# Shaping a minibinder against a RelE/ParE family toxin

The surface covered by the starting binder was mainly one face of a helix, acidic at one end and basic at the other, with nonpolar side chains between. It belonged to a type II toxin-antitoxin system RelE/ParE family toxin from Hyphomicrobiales, possibly one domain of that protein. The 91-residue minibinder met it with a four-stranded sheet.

Target sequence: MKRYSIRLTDEAELDLASIYSFVRKTSASSTVARDYVARIKTFVSGFETYPERGSIRDHVRPGLRIVGFESRVSVAFVVEPTEVVVLRILYAGRQFESDEG

Starting binder: DNDSFIELYEVFNPSYLDDESIKEFLKEVLEDKDPELFEEIFERLKKTVKKLPPDSPTKLRIRFGDVEFRVVIKKDEDGDLFFLFFSYRIR

The two are predicted to dock like this:
Amino acid sequence: MKRYSIRLTDEAELDLASIYSFVRKTSASSTVARDYVARIKTFVSGFETYPERGSIRDHVRPGLRIVGFESRVSVAFVVEPTEVVVLRILYAGRQFESDEG
Amino acid sequence: DNDSFIELYEVFNPSYLDDESIKEFLKEVLEDKDPELFEEIFERLKKTVKKLPPDSPTKLRIRFGDVEFRVVIKKDEDGDLFFLFFSYRIR
Repeated sequence: MKRYSIRLTDEAELDLASIYSFVRKTSASSTVARDYVARIKTFVSGFETYPERGSIRDHVRPGLRIVGFESRVSVAFVVEPTEVVVLRILYAGRQFESDEG
Repeated sequence: DNDSFIELYEVFNPSYLDDESIKEFLKEVLEDKDPELFEEIFERLKKTVKKLPPDSPTKLRIRFGDVEFRVVIKKDEDGDLFFLFFSYRIR
């Protein structure tokens, strides 16, 4: 079984910071926000084995894969020979009562 | 065998941003290595925190040996600071 290292792009790192801030604000709890980001981290860490998952989007970018996490998060990544590069971590969820503001 | 990891560290209001808190954070992340790295990060954090606009994250990039540290620093609307710390092995 092959193991891959995990690397996040600059954009993916900023995506995580934005998710943390959003969840902390909407839940009024740093504990909830920290736990949520920790679950995303755990999910992404799982790509070290069997990373060839999700939907392939070669027409957008060669090798691009998209996989969902808990219905609100999409992880965009590519699989290189020795590493998985996480390109984006996109949050598509909506606030419970303040959709679009 | 930590090729990359994420450590969330949250620091409230300036009255709590002191040397001991930053030292504990850096020791945890750096595994008790290199005092030169501590001094550089501490000086950068002090300068960055004083100039943070709301909702505009700032990123620091610091190399130490075969590891690159990246820190996302953000101040929210309530004045709370948080750090999202990443480390990557360069080779």

All structures and binding outcomes here were computed, and none was measured. Each mutant was built from the current lead, initially the starting binder, and compared with it. Residues belong to the binder unless marked as the target's.

## 1. V11I and K59L

V11, in strand 1, had no steady contact, whereas K59, in strand 2, formed salt bridges with target D10 and E13 and hydrogen-bonded to the former's backbone. The mutant ranked worse and had no reliable pose. Leucine cannot pair with acids, a plausible cause, though V11I may have contributed.

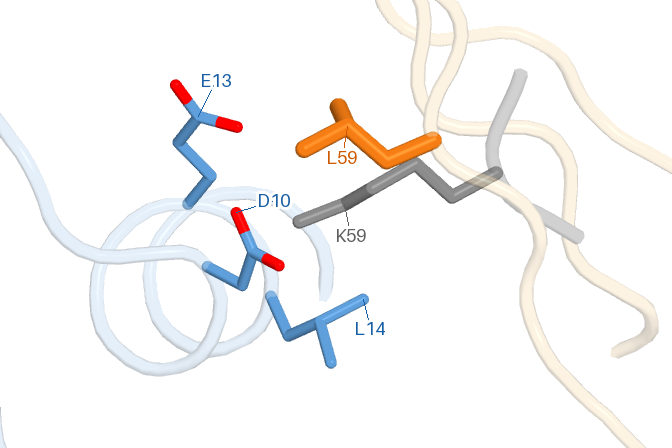
K59L near target D10, E13 and L14, with the old side chain gray, the new one orange and target residues blue. Throughout, dashed lines are the polar contacts of just the one model drawn; the description keeps to bonds found in a majority of the models.

## 2. P57I and D80E

The loop residue P57 rested on target L14, and D80, in strand 4, paired with target R24. This combination underperformed in silico and could not be placed with confidence. Losing proline's rigidity or lengthening the acid may have disturbed the fit.

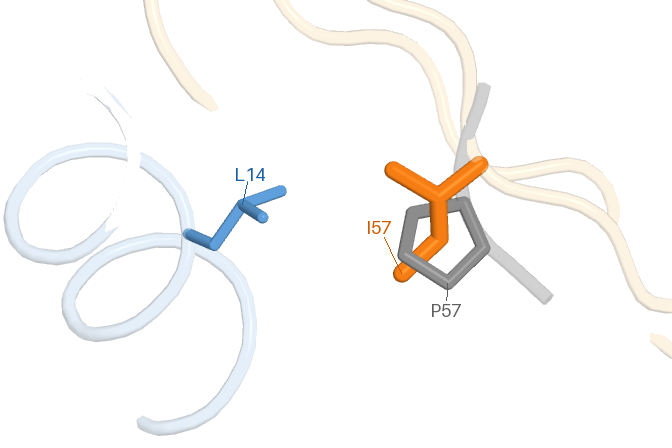
P57I beside target L14.

## 3. F86W and Y88E

In strand 4, F86 packed against target E13 and L16. Y88 lay against target R7 and E13, hydrogen-bonding to that glutamate and the backbone of target L8. The modelled interaction got weaker, and the pose became uncertain. Tryptophan may have been too bulky, or the new glutamate repelled by target E13.

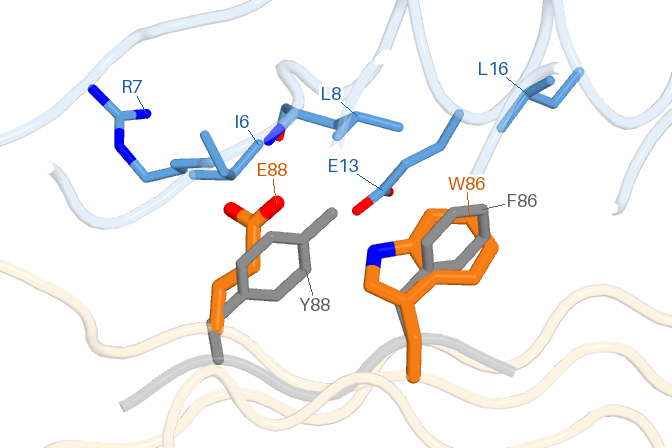
F86W and Y88E, laid onto the earlier pose, with target I6, R7, L8, E13 and L16.

## 4. E10Q and F86H

E10, in strand 1, formed a salt bridge with target R34, while F86 covered target E13 and L16. The mutant was a poorer predicted binder, without a dependable pose. It had lost a charge and gained a more polar ring, and either could have mattered.

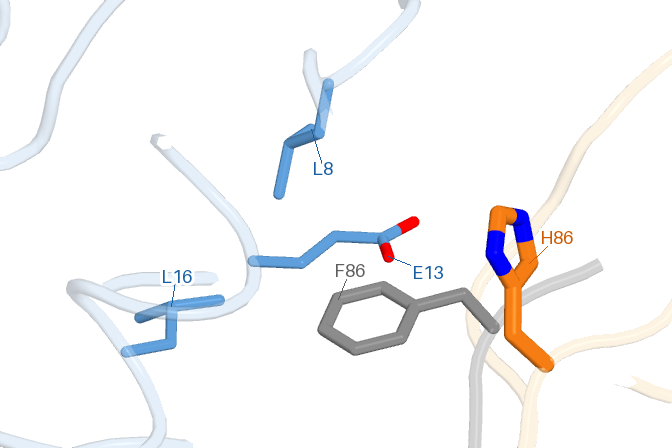
F86H among target L8, E13 and L16.

## 5. Y9L

Y9, in strand 1, made no steady contact with the target. Its replacement ranked about the same and was not kept. Leucine made no lasting contact either, suggesting that the position contributed little in this design.

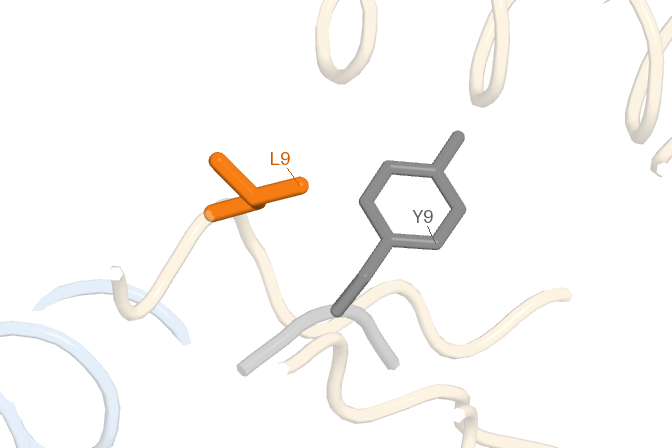
Y9L, with the old binder laid onto the new pose and no target residue close enough to draw.

## 6. D3G and N13E

Neither loop residue, D3 or N13, had a consistent partner on the target. The mutant outperformed the starting binder in silico and became the current lead. G3 only grazed target S5, but the new E13 packed against target Y20 and R24, hydrogen-bonding to the tyrosine and pairing with the arginine. An acid at the helix's basic end was the likelier source of the gain, although it was not tested alone.

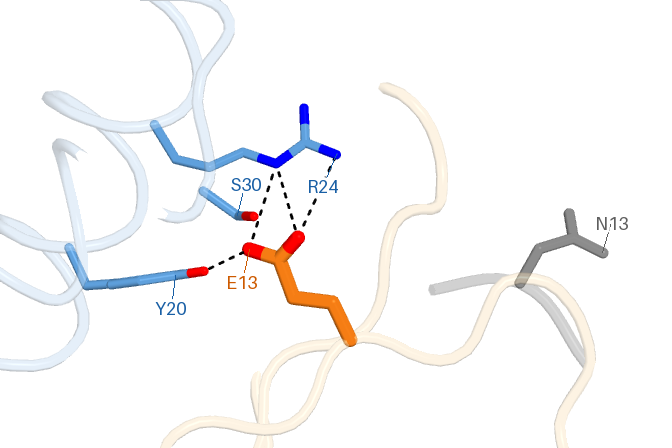
N13E near target Y20, R24 and S30, with the old binder laid onto the new pose.

## 7. G3K and F82L

G3 brushed target S5, and F82, in strand 4, lay over target Y20 and S21. The mutant ranked worse, with no convincing placement. Leucine may have covered this patch less well than a flat ring, but its effect could not be separated from the lysine's.

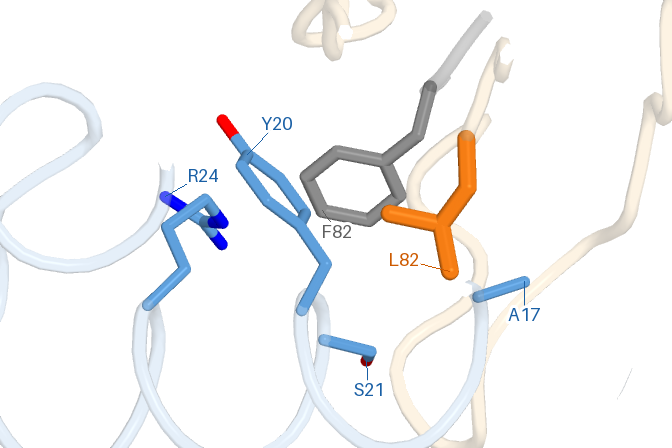
F82L facing target A17, Y20, S21 and R24.

## 8. V11Q and R61I

V11 now packed against target Y20, and R61, in strand 2, formed a salt bridge with target D10. The modelled interaction got much weaker, leaving no trustworthy pose. Both mutations plausibly mismatched their surroundings, putting an amide at a nonpolar contact and a hydrocarbon beside an acid.

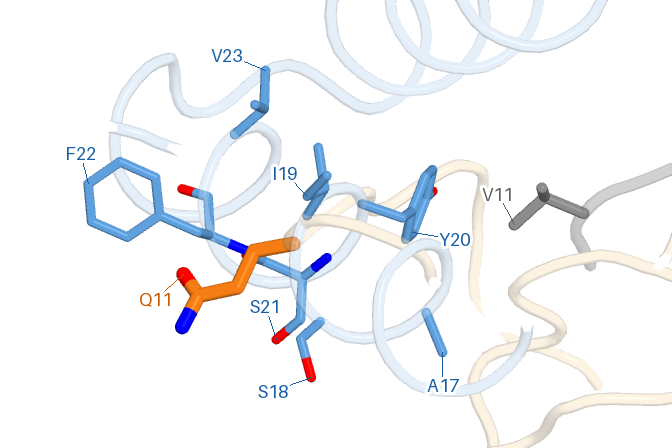
V11Q, laid onto the earlier pose, beside target residues A17 to V23.

## 9. F86R

The ring of F86 sat against target L16 and E13. With arginine there, the mutant ranked far worse and its pose was unresolved. Although arginine could in principle pair with the target's glutamate, the site appeared to need nonpolar packing more.

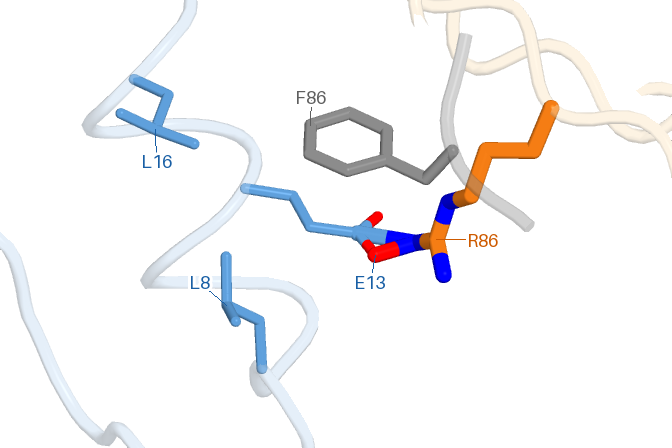
F86R with target L8, E13 and L16.

## 10. D80P

D80 formed a salt bridge with target R24. The proline mutant was a better predicted binder and took over as the current lead. P80 packed against that arginine, while K74 and D76 gained hydrogen bonds to target S21. Binder E13 lost its hold on target R24, and E77 its salt bridge with target K25. Proline may have stiffened the start of strand 4 favorably, since the exchange of contacts alone did not explain the gain.

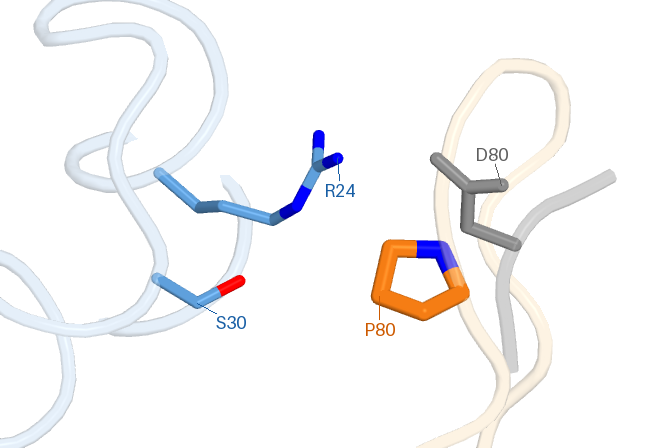
D80P near target R24 and S30.

## 11. F86K

F86 still packed against target E13 and L16. Lysine underperformed badly in silico and yielded no credible pose. As with arginine, a flexible, charged chain was probably a poor substitute for the ring beside a leucine.

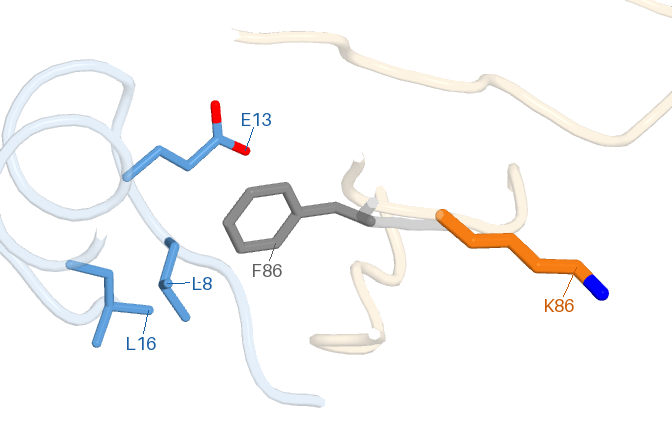
F86K with target L8, E13 and L16.

## 12. D76Q and L84N

D76, in strand 3, hydrogen-bonded to target S21, and L84, in strand 4, packed against target L16 and A17. The mutant was a much poorer predicted binder and could not be positioned reliably. Asparagine on that nonpolar patch was a likely liability, though D76Q may have shared the cost.

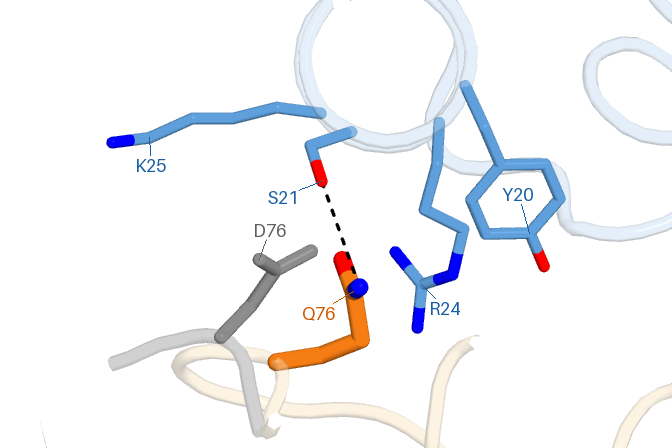
D76Q near target Y20, S21, R24 and K25.

## 13. E13N and D76Y

Binder E13 packed against target Y20 and hydrogen-bonded to it and to target S30, while D76 bonded to target S21. The mutant ranked far worse. N13 had no steady contact, and Y76 traded the hydrogen bond for packing against target Y20 and R24. Although E10 gained a salt bridge with target R24 and R70 packed against target E13, these apparently did not make up for losing two acids near the helix's basic end.

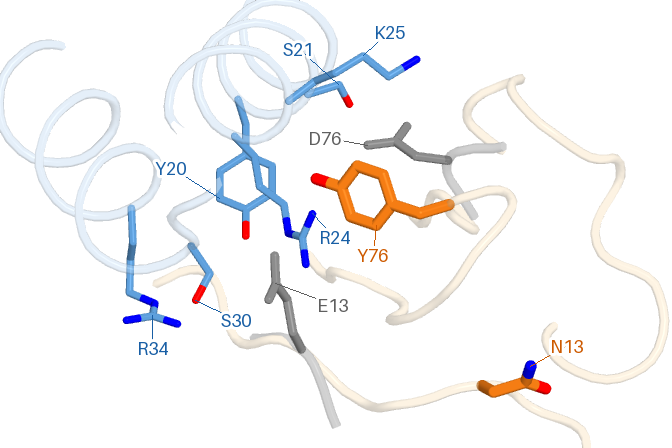
D76Y and E13N with target Y20, S21, R24, K25, S30 and R34.

## 14. L8S and L84I

L8, in strand 1, leaned on target K41, and L84 covered target L16 and A17. The modelled interaction got stronger, and both mutations entered the current lead. S8 made no steady contact, while I84 retained the leucine's partners. Elsewhere, F5 packed against target S5, Y9 reached target L16, and binder I6 formed a backbone hydrogen bond with target I6. Strand 1 seemed to have settled against the target's own strand, though neither mutation could be credited alone.

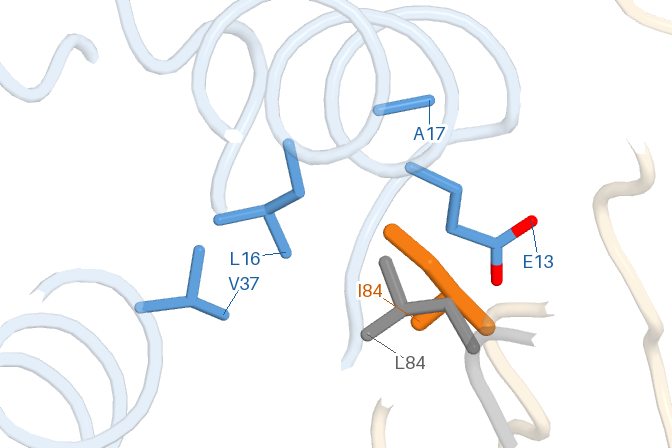
L84I among target E13, L16, A17 and V37.

## 15. F5N and F82L

F5, in strand 1, packed against target S5, and F82 spanned target A17, Y20 and S21. This pair fell far below the current lead in silico. N5 kept its contact and added a hydrogen bond to the backbone of target I6, but L82 reached only target Y20. E10, V11 and I84 lost contact with target K41, V37 and L16, respectively, suggesting a wider loosening.

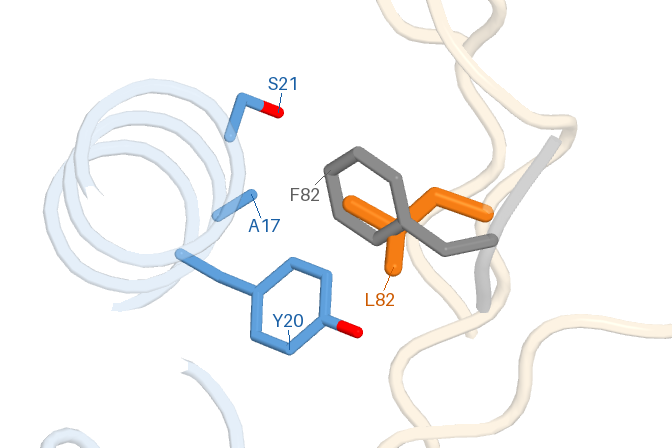
F82L beside target A17, Y20 and S21.

## 16. F82L and R91Q

F82 covered target A17, Y20 and S21, and the terminal R91 hydrogen-bonded to target S5. The mutant ranked far worse. Q91 had no steady partner, and L82 again touched only target Y20. Y9 shifted its hydrogen bonding from target K41 to V37, and binder E13 packed against target Y20, but V11 and I84 lost the same packing as in mutant 15. That recurrence implicated F82L, although it was never isolated.

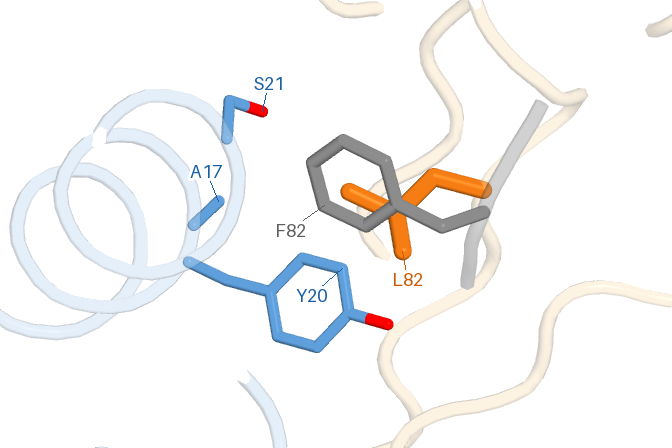
F82L against target A17, Y20 and S21.

## 17. E10Y and R61K

E10 now paired with target K41, and R61 with target D10. The mutant was a poorer predicted binder. K61 preserved its salt bridge, whereas Y10 found no steady partner, and neighboring Y9 lost its packing against target L16 and its hydrogen bonds to target K41. Despite added packing by binder E13 and R70, the pattern pointed toward the missing acid.

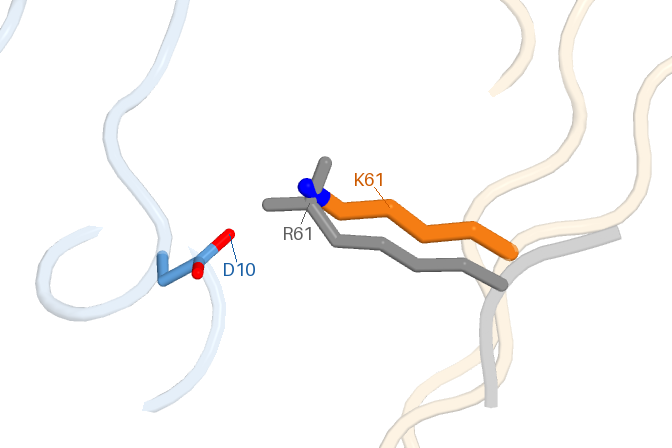
R61K opposite target D10.

## 18. Y9Q and E13D

Y9 by now packed against target L16, V37 and K41 and hydrogen-bonded to that lysine's backbone. Binder E13 bonded to target Y20 and paired with target R24. The modelled interaction got weaker. Q9 retained only packing against target K41, with which E10 no longer paired, and the shorter D13 turned to target S30 and R34. Position 9, indifferent to leucine earlier, may have come to need its ring once it engaged the target.

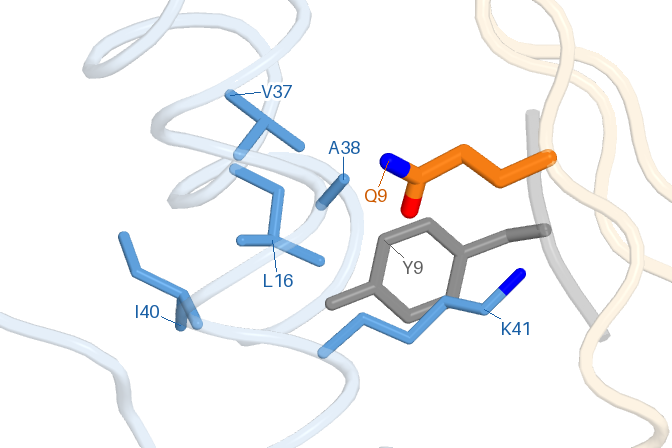
Y9Q among target L16, V37, A38, I40 and K41.

## 19. G3K and R63I

Neither G3 nor R63, in strand 2, was in steady contact with the target. The mutant ranked better and became the current lead. K3 formed a salt bridge with target E83, against which F5 now also packed, while I63 stayed out of contact. The charge pair offered a plausible explanation, though an indirect effect of R63I remained possible. G3K had also appeared in mutant 7, whose decline may therefore have reflected F82L or the earlier background.

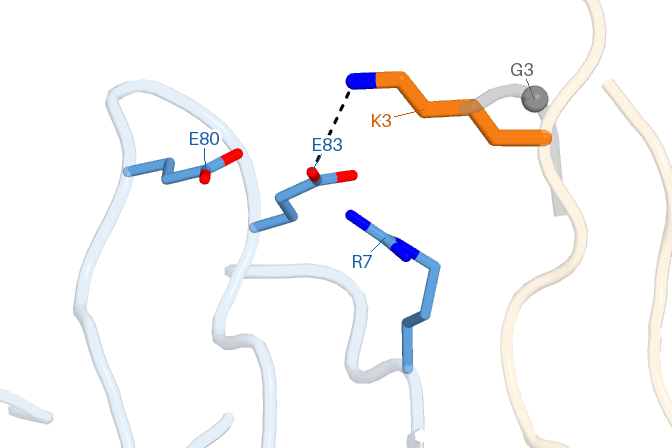
G3K near target R7, E80 and E83.

## What the target wants from a binder

Mutant 19 was the best design overall. It carried D3K, L8S, N13E, R63I, D80P and L84I relative to the start, ranked far better than that design, and had a confidently predicted interface.

Final binder: DNKSFIESYEVFEPSYLDDESIKEFLKEVLEDKDPELFEEIFERLKKTVKKLPPDSPTKLRIIFGDVEFRVVIKKDEDGPLFFIFFSYRIR

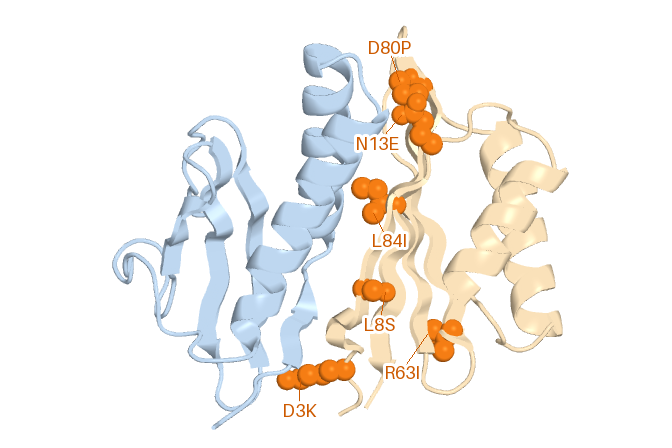
The final complex, with the target pale blue, the binder pale orange and side chains that differ from the start as orange spheres.

The predictions favored a nonpolar center over target L16, A17 and Y20, formed by F82, I84 and F86 and flanked by Y9 and V11, which also reached target V37. Around it they favored complementary charges: K59, R61 and R70 facing target D10 and E13, binder E13 facing target R24, E10 facing target K41, and K3 facing target E83. At the edges, P80 packed against target R24, K74 and D76 hydrogen-bonded to target S21, and strand 1 joined the target's strand through its backbone.

The clearest change to avoid was a positive charge at position 86. Combined mutations also argued, less directly, against leucine at 82, polar side chains at 11 or 84, and removing the charges at 10, 13, 59, 61 or 76. A salt bridge was not always the best choice, however, since the predictions preferred proline to aspartate at position 80.